# An antibody Fv against tRNA 2-thiouridine synthesizing protein A

Target, from Halobacteria: MECVDVTGEVCPRPALIVRRRLSDLEPDDELLVRGDYPPAKRNLRRTCTKHGYDVEDRPPSEDRDGGFELLIRPTEAAGSRRRAEDDDRR

Starting Fv: VH: EVQLVESGGGLVQPGRSLRLSCTASGFTFSSYNMSWVRQAPGKGLEWVAEISSPTPRIHTEYAESVKGRFTISRDDSKSIVYLQMNSLRTEDTALYYCTRLSEEDDTSGWQIFDYMDVWGKGTTVTVSS VL: DIQMTQSPSSVSASVGDRVTITCRASQSIGSFLNWYQQKPGKAPKLLIYAASSLQSGVPSRFSGSGSGTDFTLTISSLQPEDFASYFCQQANTDVLTFGGGTKVEME

A model of the two together, with the target as the first chain:
Amino acid sequence: MECVDVTGEVCPRPALIVRRRLSDLEPDDELLVRGDYPPAKRNLRRTCTKHGYDVEDRPPSEDRDGGFELLIRPTEAAGSRRRAEDDDRR
Amino acid sequence: EVQLVESGGGLVQPGRSLRLSCTASGFTFSSYNMSWVRQAPGKGLEWVAEISSPTPRIHTEYAESVKGRFTISRDDSKSIVYLQMNSLRTEDTALYYCTRLSEEDDTSGWQIFDYMDVWGKGTTVTVSS
Amino acid sequence: DIQMTQSPSSVSASVGDRVTITCRASQSIGSFLNWYQQKPGKAPKLLIYAASSLQSGVPSRFSGSGSGTDFTLTISSLQPEDFASYFCQQANTDVLTFGGGTKVEME
């Protein structure tokens, strides 16, 4: 499981950071995203879903008040979309 | 023609339950997020609940005033969204609208604007002794 | 939850007047702000999304501006069909909220 913390970041930075990490993620791996900015949570869920990722809300641990955790998993659709975007950028 | 038609409203006593239905037509229902918005008599609009398109995962959100009492769900084979309303209170009295949410990307495709672009005519729920 | 404050709550105006309605968010919502029109006895209708983007089929006399916390809906020359209530709505967080509404009435 890969982890990234976007605490202190505001839109659009959380999505850009997460996109970068997702492009390097292995198909059988997961990305746990932690943050503290509620608009980033809504945007991340929607944009990752639109790009074919499975997004699961996780309750934050007792050590984090007022934050969010999202578990993001590749799907077959996300794998295809991610590969196409990489090709386009090259 | 894109349409949303709500049904299932009525007069019920406090503490009882009611299930609303919203039948969608004229668009690919499974591709859209859906929501319920209510309007008490002579009052403004209050968002109630939202349900995502089902693939890959259903996500729901609720207004704090209804959380734990209301459940939004969808049946994509019938193009219907439901609102199960339990433990009804007099303050739940309202006209309930079904809405479709559309999205617009920014140029990167990684920031999403959404809005309620289709509304039904609503169904009235009256909670009274 | 983000509180949305609209002002004025009502305005009396004549056909041809310029009408300005404001909406203030309790915290920054970027441009995640929509405007809806509701005529008496009818469902709301989307006018503007993303603070300033005009929905298809909406007359160009409607315009929206603002970002952050302060937003404005402007009707440049009021028409008879524009007497209605207007609502702002934020879509910045998972809990959506509407402003209290502004009723535009014929004087």

The site centred on a basic, helical stretch of the target from P38 to H51. It was flanked by residues between C11 and L22 and by a strand carrying the acidic D54, E56 and D57.

Numbering is sequential along each chain, and residues without a heavy-chain or light-chain label belong to the target. All structures and binding effects here are model predictions, not experimental findings.

## The central helix and its approach

Step 1 made heavy-chain N33G in CDR-H1, where the asparagine only grazed R46. For this variant, we'd expect binding far weaker than that of the starting Fv, which remained the running best. The glycine could not be placed reliably, and so small a contact did not explain the loss.

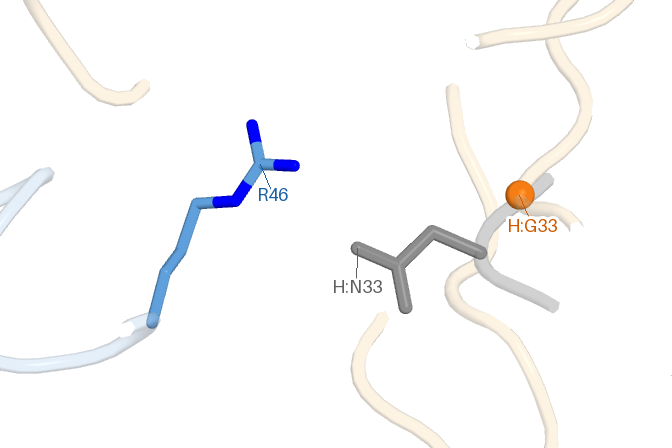
Heavy-chain N33G near target R46, with the old side chain gray, the new one orange and target residues blue. Throughout, dashed lines are the polar contacts of just the one model drawn; the text goes by what most predictions agree on, which may be fewer bonds.

Step 2 made light-chain T93S in CDR-L3, where the threonine rested against P38 and P39 and made a backbone hydrogen bond to R42. The mutation weakened predicted binding and was dropped. Serine kept the bond but lost both proline contacts, suggesting that threonine's methyl group supplied useful packing.

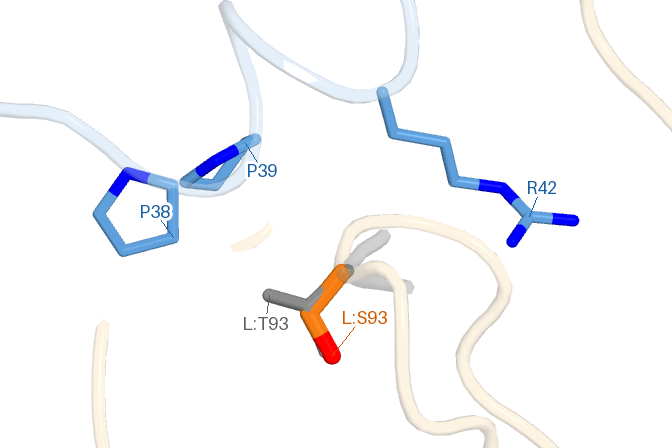
Light-chain T93S with target P38, P39 and R42.

## CDR-H3 near T47, K50 and H51

Step 3 made heavy-chain G109T, at a glycine that brushed T47 and H51. With this mutation, the target was predicted to find the Fv a tighter partner, and it became the running best. The threonine and heavy-chain Q111 both met P12, and heavy-chain T107 gained a backbone hydrogen bond to R19. These gains, perhaps with a stiffer loop, apparently outweighed losing the heavy-chain D105 salt bridge to K50 and the light-chain T93 bond to R42.

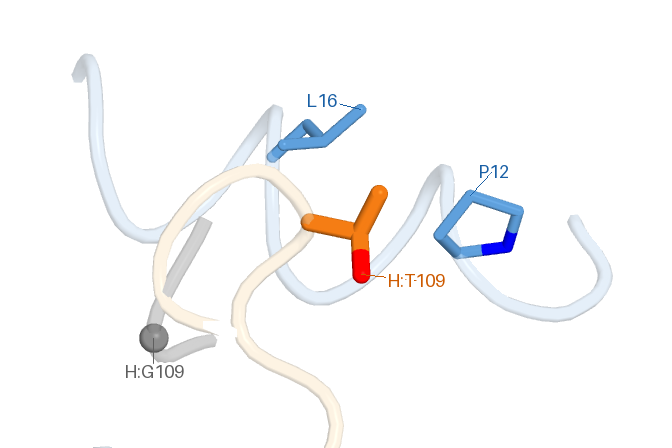
Heavy-chain G109T with target P12 and L16, the old binder laid onto the new pose.

Step 4 made heavy-chain D105E, lengthening an aspartate that lay against K50. We'd expect this variant to bind more strongly than the running best, and it was carried forward. Glutamate touched K50 and H51 and hydrogen-bonded to T47 and H51. Its extra reach may have helped in this background, where aspartate lacked a salt bridge.

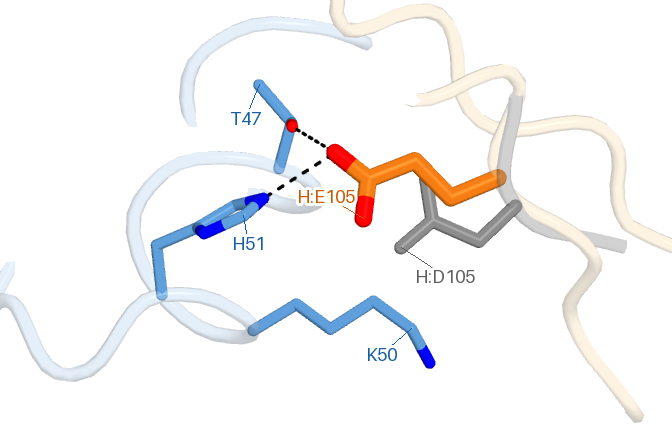
Heavy-chain D105E with target T47, K50 and H51.

## The acidic strand

Step 5 made heavy-chain R57W in CDR-H2. The arginine, although close to the like-charged R73, formed salt bridges with D54 and E56 and a hydrogen bond to the V55 backbone. The mutation greatly weakened modelled binding and was discarded. Tryptophan only skimmed D54 and V55, so lost charge pairing was the likely cause.

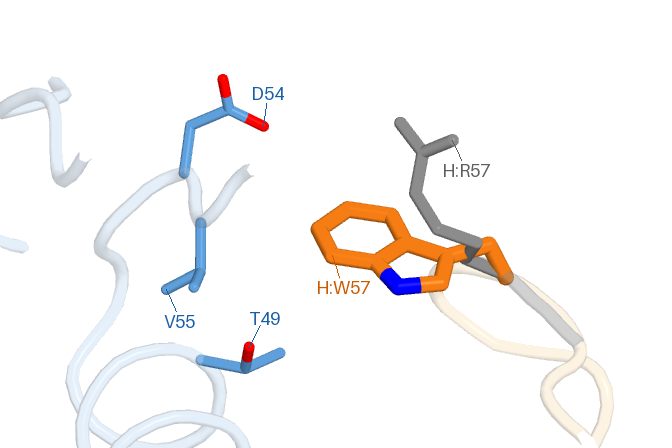
Heavy-chain R57W with target T49, D54 and V55, the old binder laid onto the new pose.

## From Y37 to H51

Step 6 combined heavy-chain E103N + light-chain N92A. The CDR-H3 glutamate formed salt bridges with R46 and K50, while the CDR-L3 asparagine leaned on P39. The pair made the Fv a tighter predicted partner and joined the running best. Heavy-chain N103 hydrogen-bonded to K50, which gained a salt bridge from heavy-chain E105, and the alanine still covered P39. Other contacts shifted around Y37, R42 and R46, and neither mutation could be credited alone.

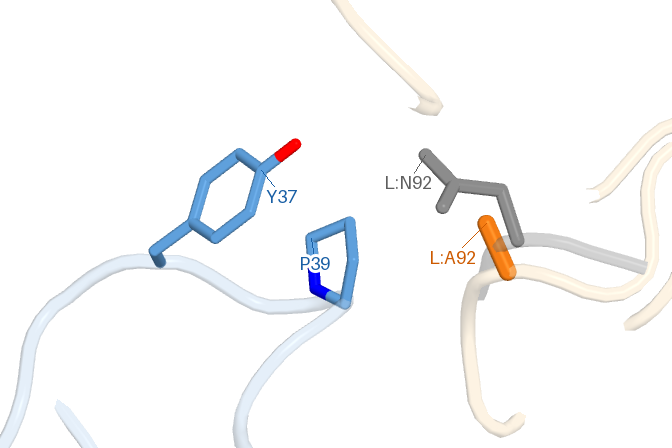
Light-chain N92A with target Y37 and P39.

Step 7 made heavy-chain I112L in CDR-H3, where isoleucine lay across R46, T47 and K50 and made a backbone hydrogen bond to N43. Expected binding was on par with the running best's, so isoleucine stayed. Leucine reproduced these contacts, suggesting that either branching pattern fitted.

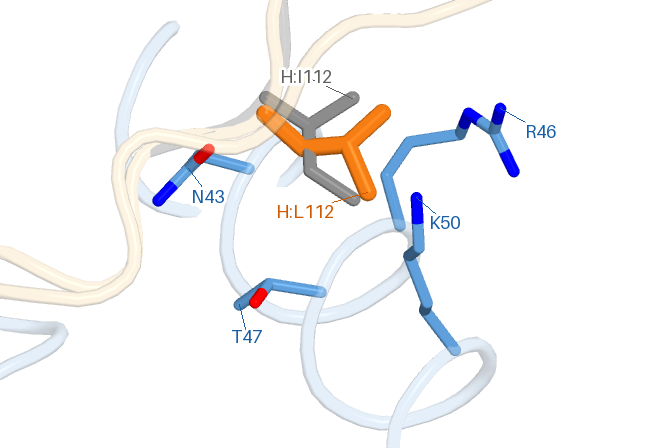
Heavy-chain I112L with target N43, R46, T47 and K50.

Step 8 made light-chain S28T in CDR-L1, at a serine with a backbone hydrogen bond to Y37. It left predicted binding essentially unchanged and was not kept. Threonine preserved the bond and added packing against Y37, apparently of little value.

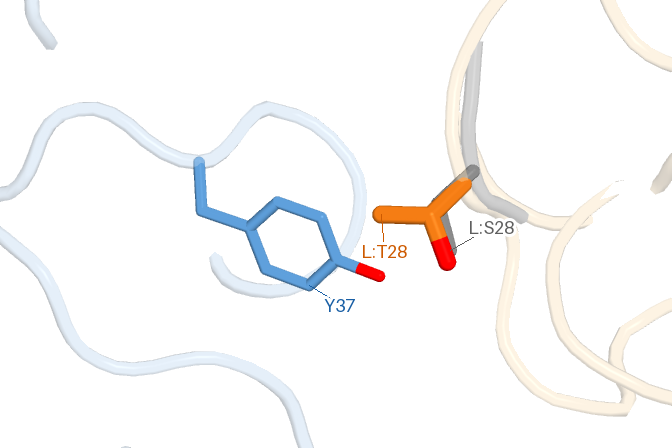
Light-chain S28T beside target Y37.

Step 9 made heavy-chain E105D, shortening the glutamate that paired with K50 and hydrogen-bonded to T47 and H51. The target was predicted to find this an equivalent partner, and glutamate stayed. Aspartate lost both hydrogen bonds but held the K50 salt bridge it had lacked just before step 4. That might explain why length mattered less here.

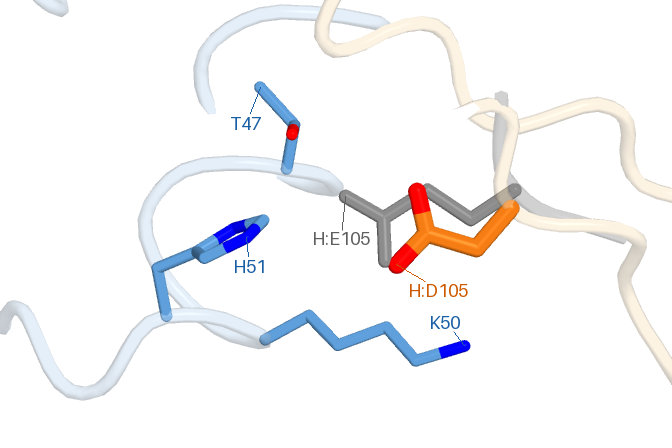
Heavy-chain E105D with target T47, K50 and H51.

## The C11–P12 patch and the basic side chains

Step 10 made heavy-chain Q111L in CDR-H3, where glutamine rested on P12. We'd expect binding similar to that of the running best, which was retained. Leucine reached both C11 and P12, and heavy-chain W110 gained contacts, but hydrogen bonds lost elsewhere in the loop may have offset this.

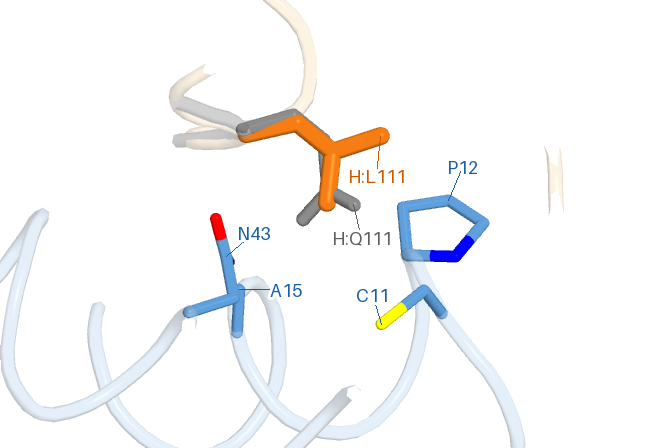
Heavy-chain Q111L with target C11, P12, A15 and N43.

Step 11 made light-chain D94E in CDR-L3, where aspartate paired with K41 and R45 close to the like-charged D57. Computed binding held steady, and the mutation was set aside. Glutamate paired with R42 and R45, probably an even trade of basic partners.

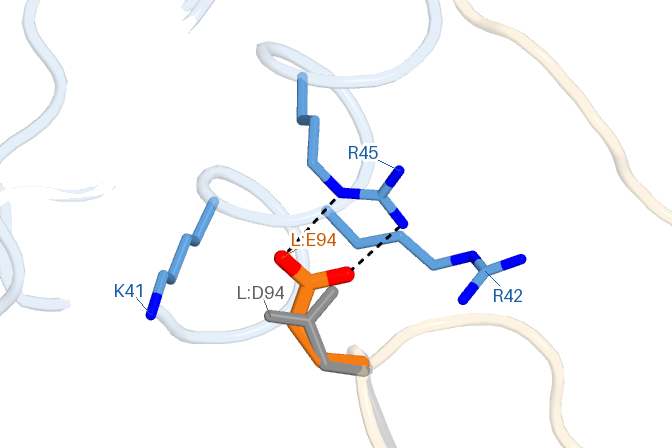
Light-chain D94E with target K41, R42 and R45.

Step 12 made heavy-chain N103S, replacing the asparagine that hydrogen-bonded to K50. The Fv was modelled as a comparable partner, and asparagine remained. Serine scarcely reached R46 or K50, implying that the bond contributed little.

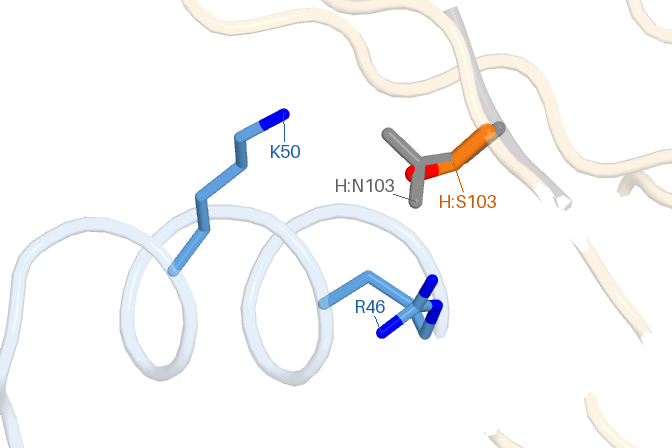
Heavy-chain N103S near target R46 and K50.

Step 13 made heavy-chain L101I in CDR-H3, at a leucine in marginal contact with R42. Expected binding matched the running best's, so leucine stayed. Isoleucine found no consistent target contact, as might be expected of a peripheral position.

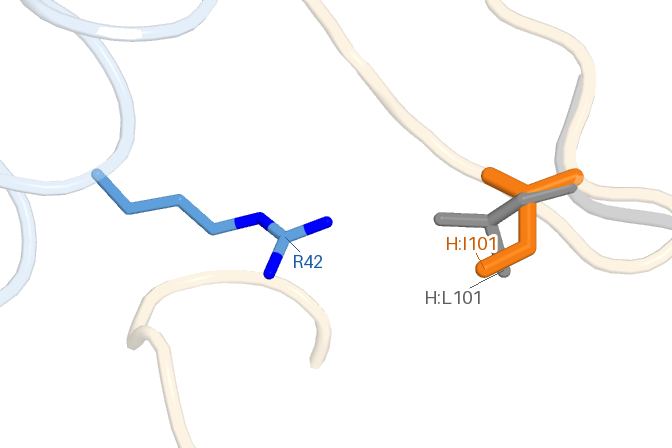
Heavy-chain L101I near target R42.

Step 14 made light-chain F32M in CDR-L1, where the ring sat against C11 and N43. It left predicted binding about the same and was not adopted. Methionine kept only the N43 contact, but heavy-chain Q111 picked up C11, possibly compensating.

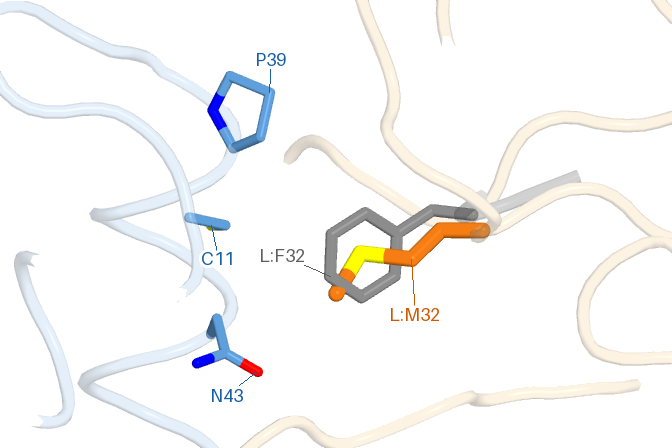
Light-chain F32M with target C11, P39 and N43.

## Around D54, R42 and Y37

Step 15 combined heavy-chain P56F + light-chain L96W. The CDR-H2 proline touched D54 and T75, and the CDR-L3 leucine just reached R42. The target was predicted to find this much the same partner, and neither mutation was kept. Phenylalanine added contacts with T49, G52 and Y53, while tryptophan settled against R42. Light-chain T93 lost its bond to R42, perhaps offsetting the added packing, though the two mutations' effects could not be separated.

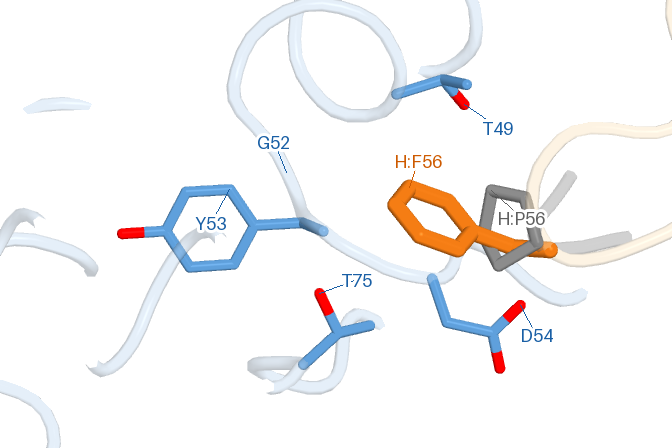
Heavy-chain P56F with target T49, G52, Y53, D54 and T75.

Step 16 made light-chain S28A, at the serine with the backbone hydrogen bond to Y37. We'd expect binding level with the running best's, and serine stayed. Alanine kept the bond, as threonine had, so the hydroxyl appeared dispensable.

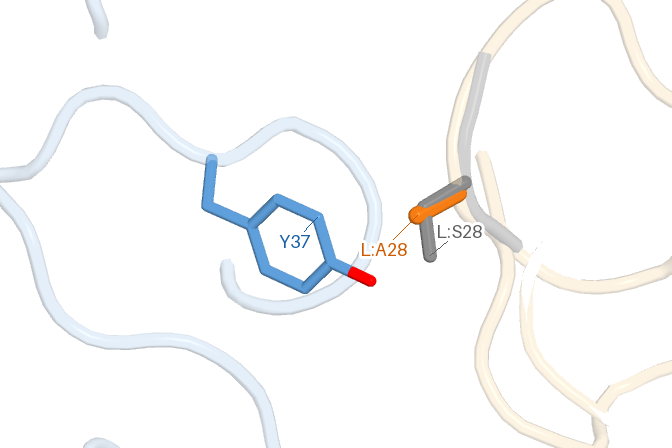
Light-chain S28A beside target Y37.

## The whole interface

The best design overall came from step 6 and carried heavy-chain E103N + D105E + G109T with light-chain N92A. Its predicted binding was far stronger than the starting Fv's, and its interface was modelled with confidence.

Final Fv: VH: EVQLVESGGGLVQPGRSLRLSCTASGFTFSSYNMSWVRQAPGKGLEWVAEISSPTPRIHTEYAESVKGRFTISRDDSKSIVYLQMNSLRTEDTALYYCTRLSNEEDTSTWQIFDYMDVWGKGTTVTVSS VL: DIQMTQSPSSVSASVGDRVTITCRASQSIGSFLNWYQQKPGKAPKLLIYAASSLQSGVPSRFSGSGSGTDFTLTISSLQPEDFASYFCQQAATDVLTFGGGTKVEME

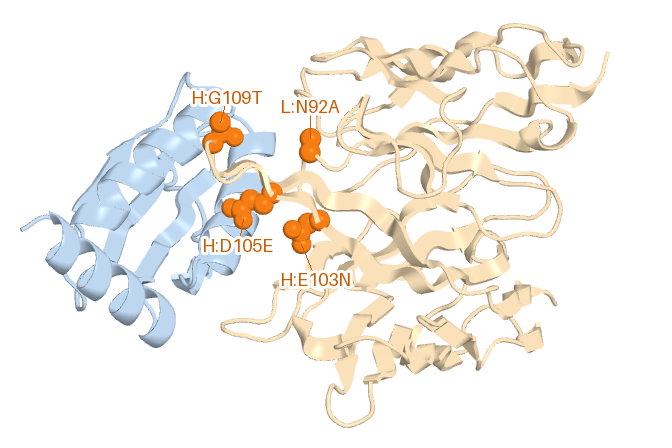
The final complex, with the target pale blue, the binder pale orange and side chains that differ from the start as orange spheres.

The predictions favored a binder that matched both charged regions of the target. Heavy-chain R57 faced the acidic strand, while heavy-chain E50, E105 and D114 and light-chain D94 faced the basic helix. Either acid served at light-chain 94 and, in the final background, at heavy-chain 105.

For packing, they favored threonine at heavy-chain 109 against P12 and at light-chain 93 against P38 and P39, with isoleucine or leucine at heavy-chain 112. Heavy-chain W110 made broad contacts but was never varied. Heavy-chain 103 and 111 and light-chain 28 and 32 tolerated alternatives, and extra contact alone did not ensure a predicted gain. The changes to avoid were glycine at heavy-chain 33, tryptophan at heavy-chain 57 and, less severely, serine at light-chain 93.